# Fitting a minibinder to a charged and greasy helix

The site on this flavodoxin domain-containing protein from Actinomycetes poses a mixed chemical problem: a helix presents leucine, isoleucine and methionine among arginines, with loops on its flanks. A binder has to cover nonpolar surface while accommodating the positive charges beside it.

Target sequence: MAVRRTDRLPEPSPHGDTDAMRILLTSSSRHGSTDEVGAAIAQELRAAGHDVDQSHPEDVTDVAGYDAFVLGSAVYMTRWTAEAIDFTQRFSESLHSHPVWAFSVGLSGLPKGKVSDPHRIGPVLLSIDPEDHATFPGRFNPAELSLRERSIARMGGASEGDFLDLDAVRAWADKIAQDLAAR

Starting 90-residue minibinder: SEFADALEKIVNQIDAAADEYKAIEENGGSQAEKDKAIAKMMKLHKKLAKLIEKHLKANPGDEELEEWLGELMYLHNARKSGYVPYEYFN

In silico complex, binder last:
Amino acid sequence: MAVRRTDRLPEPSPHGDTDAMRILLTSSSRHGSTDEVGAAIAQELRAAGHDVDQSHPEDVTDVAGYDAFVLGSAVYMTRWTAEAIDFTQRFSESLHSHPVWAFSVGLSGLPKGKVSDPHRIGPVLLSIDPEDHATFPGRFNPAELSLRERSIARMGGASEGDFLDLDAVRAWADKIAQDLAAR
Amino acid sequence: SEFADALEKIVNQIDAAADEYKAIEENGGSQAEKDKAIAKMMKLHKKLAKLIEKHLKANPGDEELEEWLGELMYLHNARKSGYVPYEYFN
């Protein structure tokens, strides 16, 4: 199956298109927040003049033609989802030959901005060697969680709330755009 | 089932204990009050793990319950050490 295309009609870019890149952004979400972070990043990269496809990693069958990658996953028990990990394994060669950025999204029961990198994603980060990895707080809604997920989140310190910080997400995306422009 | 009902009851008690801890924290409660609330959560978490363990002895091979039990034991031990791991999922 071909790469999921966006039939984006060509329109003049206010930033010029000579350095425009085709970017694949994958987001692996269990309850929505990672897809929202991914959408905000994609929006910022598109505003910078890039052509960004956002997909779930399990829906991607081919990565030919992409110049750069942004890989995001929800975190459970300090690990990325199986689907996101599988993506990095299926396309390892392409990911190693192109610039890659990675982001993780989870819950926070502490003040905004106090989010640490999940300690079990070290092997995934080594396998993809991203230019940068960011961790963002997400959203905790107990009504959307199974008993297992709730028991784990609560012991981990999660409090009900929406801790998504889109300003931080957009700032990180601007950093990606700057790095891409310098290439 | 009676097992499913028991699981839900304990998890609801964990939710309530977590909310109680947050209320203490937000109202500027003492470290002693916070420690007591955390101990209550840890006791409930251990009770949940024991319930699952007992069920697995009678019903071996339930991979999902085995994984859940392992997760509960991991977080319980981490919290005893003063580490509070955040579960990042969405």

All structures and binding effects here are computed, and only experiments could confirm them.

At the start, binder helix 1 runs along target Leu147, Arg150 and Arg154, and helix 2 meets Met155. Helix 3 covers target Tyr76, Met77, Arg148 and Ile152, and a C-terminal tail reaches neighbouring loops. Each mutant is made from, and compared with, the incumbent, the best design so far.

## 1. K22E

K22E increases predicted affinity and is carried forward. In binder helix 1, Lys22 touches only target Ser159, whereas Glu22 also reaches Leu110 and Lys112. Binder Glu25 gains contact with target Leu110, while binder Tyr86 moves from there to Gly157. Removing a positive charge near target Lys112 and Arg154 plausibly lets the helix settle against this loop.

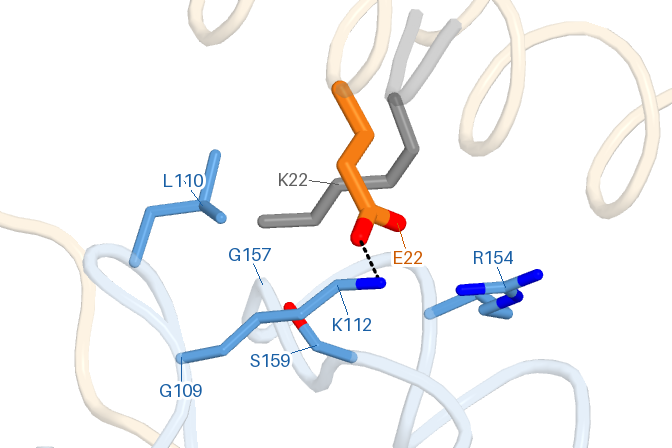
K22E near target Leu110, Lys112, Arg154 and Ser159, with the old side chain gray, the new one orange and target residues blue. These views use one predicted model apiece and draw its polar contacts as dashes; the text follows the consensus of the predictions, so the two can differ.

## 2. E22D+N90A

E22D+N90A leaves predicted affinity about the same, so the incumbent stays. The shorter Asp22 loses target Lys112 but still touches Leu110, forms a salt bridge with Arg154 and hydrogen-bonds to Ser159. Binder residue 90 only grazes the target in either form. Either acid appears acceptable at position 22.

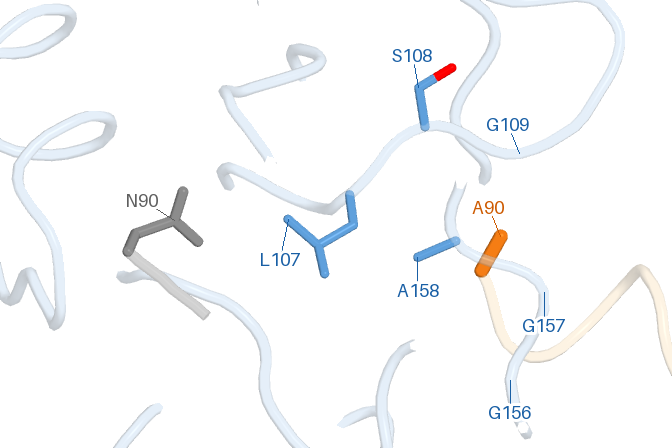
N90A near target Leu107 and Gly156, with the old binder laid onto the new pose.

## 3. H45N+P85A

With H45N+P85A, predicted affinity increases, and this mutant becomes the incumbent. Asn45 in binder helix 2 rests on target Met155 as histidine did, while Ala85 in the tail sits against target Gly156, which proline only brushed. Binder Ile14, Glu64 and Trp68 gain packing with target Met155, Arg148 and Ile152, respectively. Smaller side chains may allow a closer fit, though neither substitution can be credited alone.

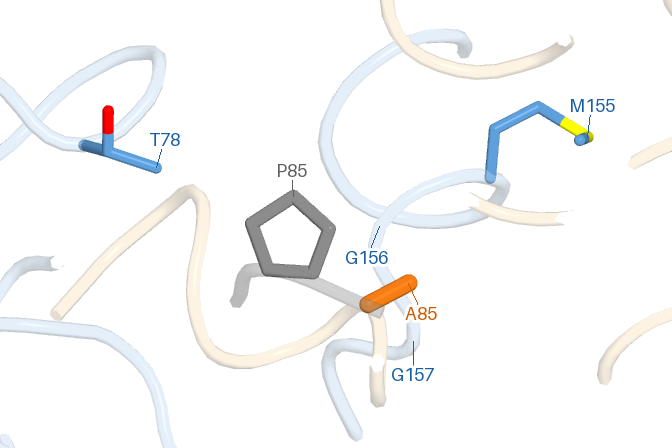
P85A beside target Thr78, Met155 and Gly156.

## 4. E22M

Predicted affinity is essentially unchanged by E22M, which is not kept. In the incumbent, Glu22 now touches target Leu110, pairs with Arg154 and hydrogen-bonds to Ser159. Methionine gives up the polar bonds and lies against target Leu110 and Gly157. Negative charge therefore seems dispensable here, perhaps because nonpolar contact compensates.

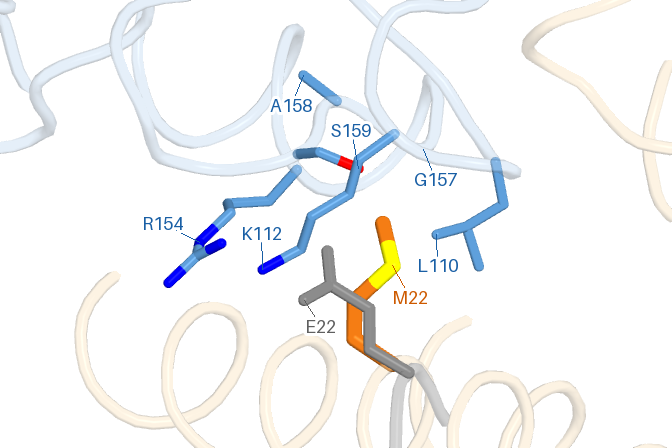
E22M among target Leu110, Arg154, Gly157 and Ser159.

## 5. E87L

E87L makes no appreciable difference to predicted affinity, and the incumbent stands. In the binder's tail, Glu87 hydrogen-bonds to target His119; leucine instead nestles against Met77, Thr78, Ile152 and Gly156. Binder Tyr83 takes over the bond to target His119. The tail apparently trades one arrangement for another of similar worth.

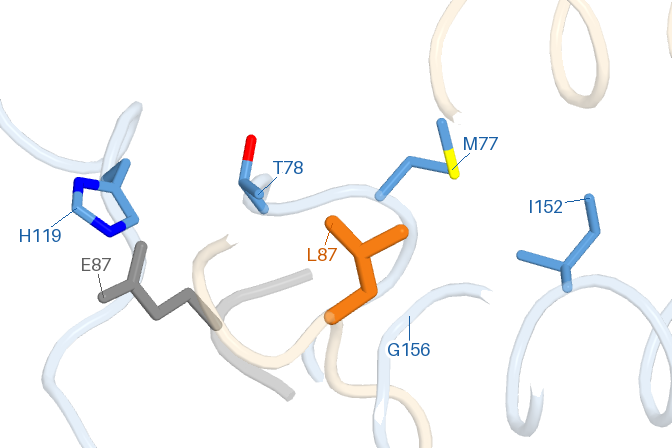
E87L with target Met77, Thr78, His119 and Ile152.

## 6. E22K+L72F

Predicted affinity decreases sharply with E22K+L72F, and the pair is dropped. Lys22 loses target Leu110 and the Arg154 salt bridge, retaining only contact with Ser159. In binder helix 3, Leu72 touches target Ile152, while the larger Phe72 also meets Ser151 and Met155. The pose shifts, and binder Glu26 loses its salt bridge to target Lys112. Charge repulsion and crowding could each contribute.

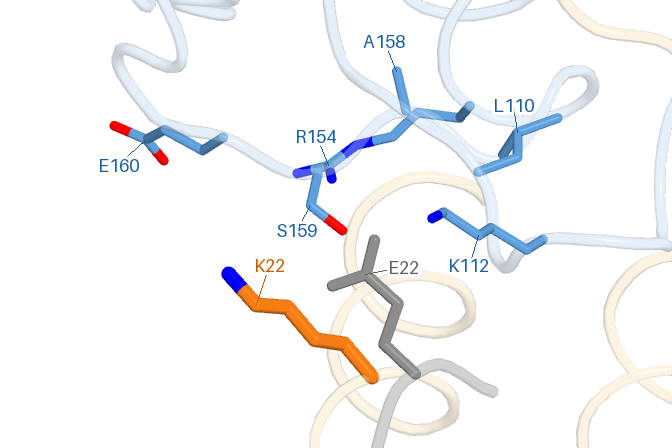
E22K near target Leu110, Lys112, Arg154 and Ser159.

## 7. E64H+Y88R

E64H+Y88R holds predicted affinity about level and is not adopted. His64 in binder helix 3 keeps glutamate's contact with target Arg148 and adds a hydrogen bond. In the tail, Tyr88 lies on target Thr78, whereas Arg88 reaches Gly106, Val115 and Ser116, bonding to the last one's backbone. The new contacts may simply offset those lost.

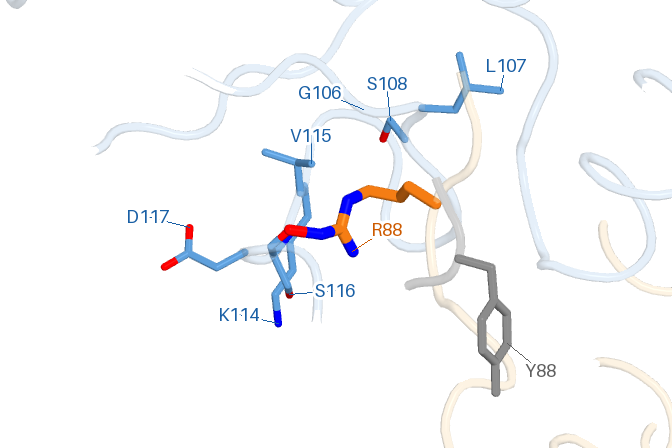
Y88R near target Gly106, Val115 and Ser116, with the old binder superimposed on the new pose.

## 8. E22Y+F89M

E22Y+F89M decreases predicted affinity, so the incumbent remains. Tyr22 hydrogen-bonds to the backbone of target Gly157 and Ala158 but abandons Leu110 and Arg154. In the tail, Met89 loses phenylalanine's contact with target Ile152 while gaining Val75, Tyr76, Leu107 and Glu149. Binder Ile14 and Trp68 also lose packing against the target helix, which may outweigh the additions. Either substitution could be responsible.

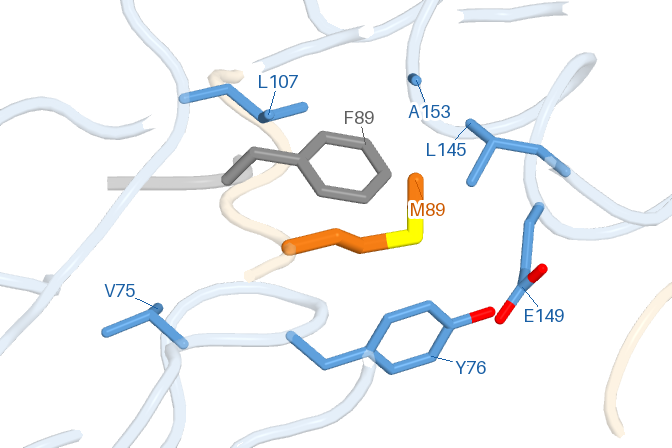
F89M near target Val75, Tyr76 and Ala153, with the old binder laid onto the new pose.

## 9. E22M+N90Q

For E22M+N90Q, predicted affinity decreases, and neither substitution is kept. Met22 exchanges glutamate's partners for target Gly157 alone, and Gln90 loses asparagine's hold on target Val115 and Ser116. The pose shifts, with binder Glu25 replacing Glu26 as the partner of target Lys112. Since E22M alone is neutral, the cost probably comes from N90Q or from the combination.

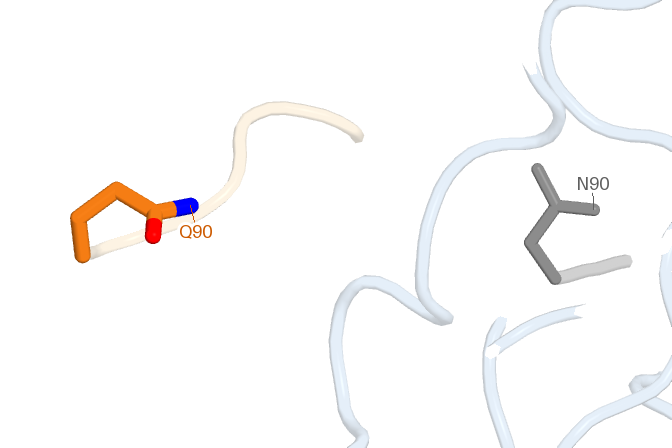
N90Q with the old binder laid onto the new pose and no target residue close enough to draw.

## 10. D15A+E87D

D15A+E87D increases predicted affinity and gives a new incumbent. In binder helix 1, Asp15 forms salt bridges with target Arg150 and Arg154, whereas Ala15 merely skims Arg154. Asp87 in the tail loses the bond to target His119 and finds no lasting partner. Binder Val11 and Asn12 also let go of target Arg150.

These lost contacts do not explain the gain. Alanine favors helices and avoids the cost of stripping water from a carboxylate, but neither substitution is tested alone.

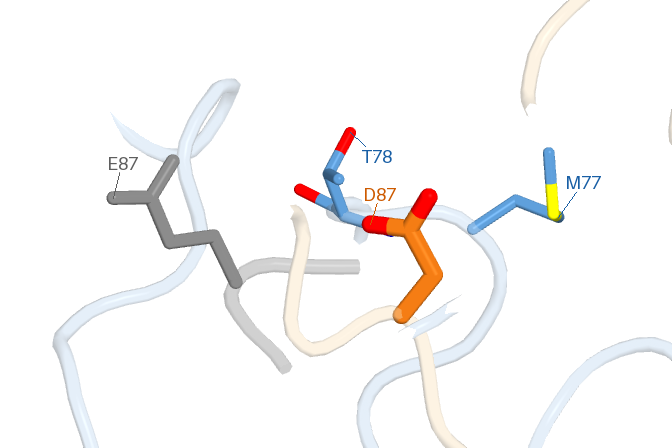
E87D near target Met77 and Thr78, with the old binder superimposed on the new pose.

## 11. Y83F

Predicted affinity stays much the same with Y83F, leaving the incumbent in place. Tyr83 in the binder's tail has no persistent target contact, and phenylalanine only brushes target His119. The hydroxyl seems to contribute little.

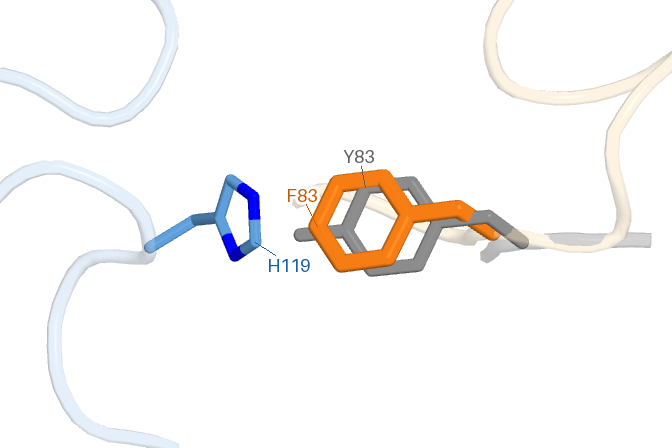
Y83F beside target His119.

## 12. E22A+Y83R

A decrease in predicted affinity follows E22A+Y83R, which is set aside. Ala22 loses all of glutamate's contacts with target Leu110, Arg154 and Ser159. Binder residue 83 stays disengaged as either tyrosine or arginine. Shortening position 22 is the likelier cause, although an effect of the added positive charge cannot be excluded.

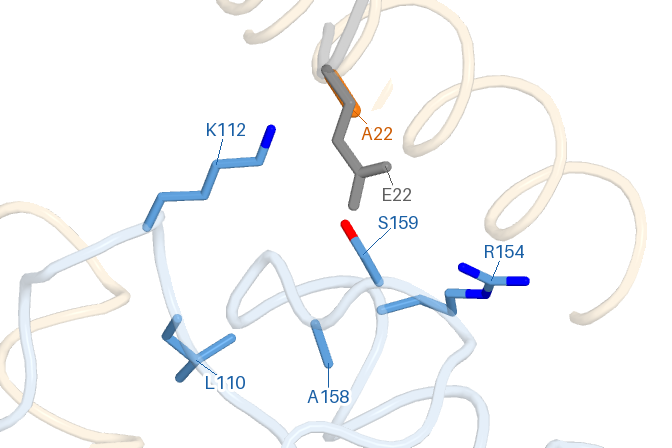
E22A with target Leu110, Arg154 and Ser159.

## 13. A18Y

A18Y yields no clear change in predicted affinity and is not retained. In binder helix 1, Tyr18 preserves alanine's contact with target Arg154, extends to Ala158 and hydrogen-bonds to the Gly157 backbone. However, binder Asp19 and Glu22 lose their salt bridges to target Arg154. The ring appears to gain contacts at its neighbours' expense.

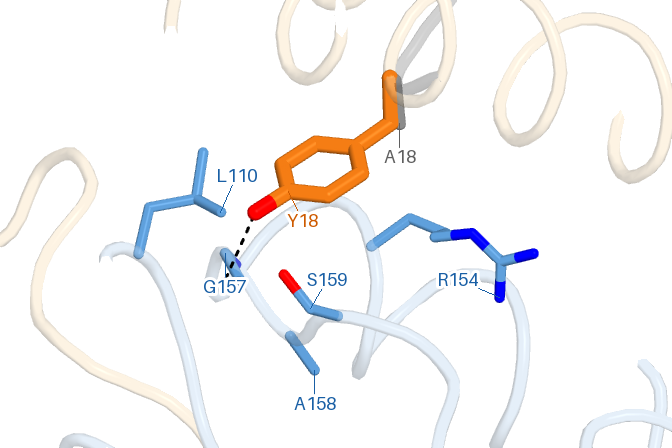
A18Y beside target Arg154, Gly157 and Ala158.

## 14. W68E+Y88M

W68E+Y88M brings a large decrease in predicted affinity and is discarded. The mutant cannot be placed reliably, so its contacts are unknown. In the incumbent, Trp68 of helix 3 covers target Leu147 and Arg148 and hydrogen-bonds to Ser151, while Tyr88 hardly reaches target Ser116. Losing the indole, which combines a broad nonpolar face with a hydrogen-bond donor, is the more plausible cause, though it is not isolated.

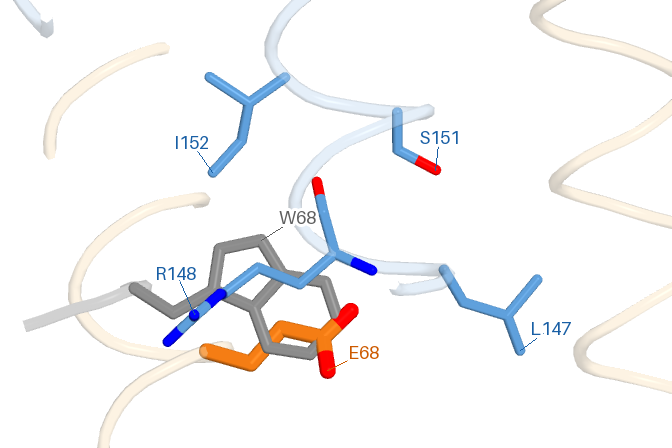
W68E with target Leu147, Arg148, Ser151 and Ile152.

## 15. I14W+M41F

Predicted affinity decreases steeply for I14W+M41F, and the incumbent holds. Binder Ile14 and Met41, from helices 1 and 2, both rest against target Met155 before the change; afterwards no trustworthy binding arrangement emerges. The aromatic rings may overfill the space around that methionine or disturb the binder's own helix packing.

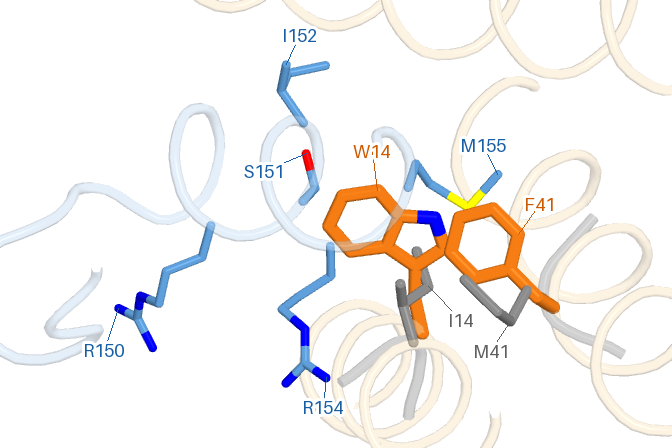
I14W+M41F laid onto the earlier design's pose, near target Ser151, Arg154 and Met155.

## 16. A37V+N90Q

With A37V+N90Q, predicted affinity is effectively unaltered, and the incumbent stays. Position 37 in binder helix 2 makes no sustained target contact in either form. Gln90 keeps asparagine's contact with target Leu107 and adds Gly106. Glutamine thus seems tolerated here, suggesting that the loss with E22M+N90Q depends on context.

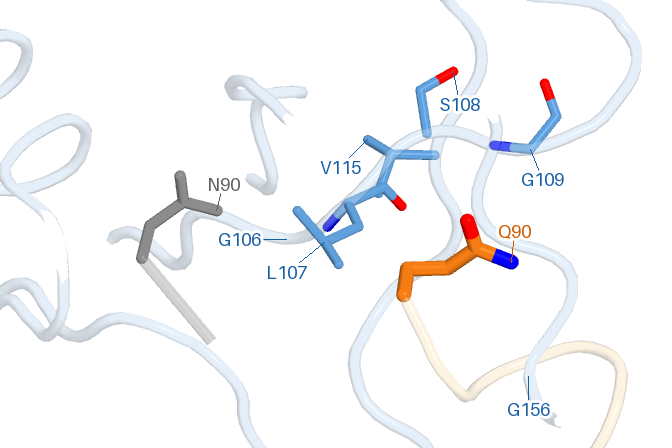
N90Q near target Gly106 and Leu107, with the old binder laid onto the new pose.

## The resulting design and what the target wants

The best design is mutant 10, carrying D15A+K22E+H45N+P85A+E87D. Its predicted affinity is far higher than that of the start, and its interface is modelled with confidence.

Final sequence: SEFADALEKIVNQIAAAADEYEAIEENGGSQAEKDKAIAKMMKLNKKLAKLIEKHLKANPGDEELEEWLGELMYLHNARKSGYVAYDYFN

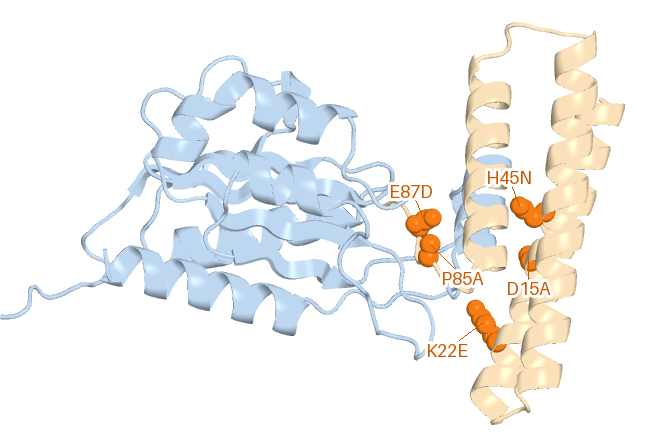
The whole final complex, with the target pale blue, the binder pale orange and side chains that differ from the start as orange spheres.

The predictions favor a closely fitted, largely nonpolar surface against the target helix. Binder Trp68 covers target Leu147 and Arg148, binder Leu75 spans target Met77, Ile152 and Met155, and binder Ile14, Met41, Asn45 and Arg79 surround Met155. Acids line the edges: binder Asp19 and Glu22 pair with target Arg154, Glu26 with target Lys112, and Glu67 and Glu71 with target Arg148. Several of these positions are never varied, so their roles rest on modelled contacts alone.

At binder position 22, the favored designs reach target Leu110 with an acid or methionine. Salt bridges from position 15 appear unnecessary, and the tail tolerates varied chemistry, with contacts that change readily between models. The predictions argue against lysine at 22 and, on the evidence of paired substitutions only, against alanine or tyrosine there, glutamate in place of Trp68, and bulky aromatics at binder positions 14, 41 and 72.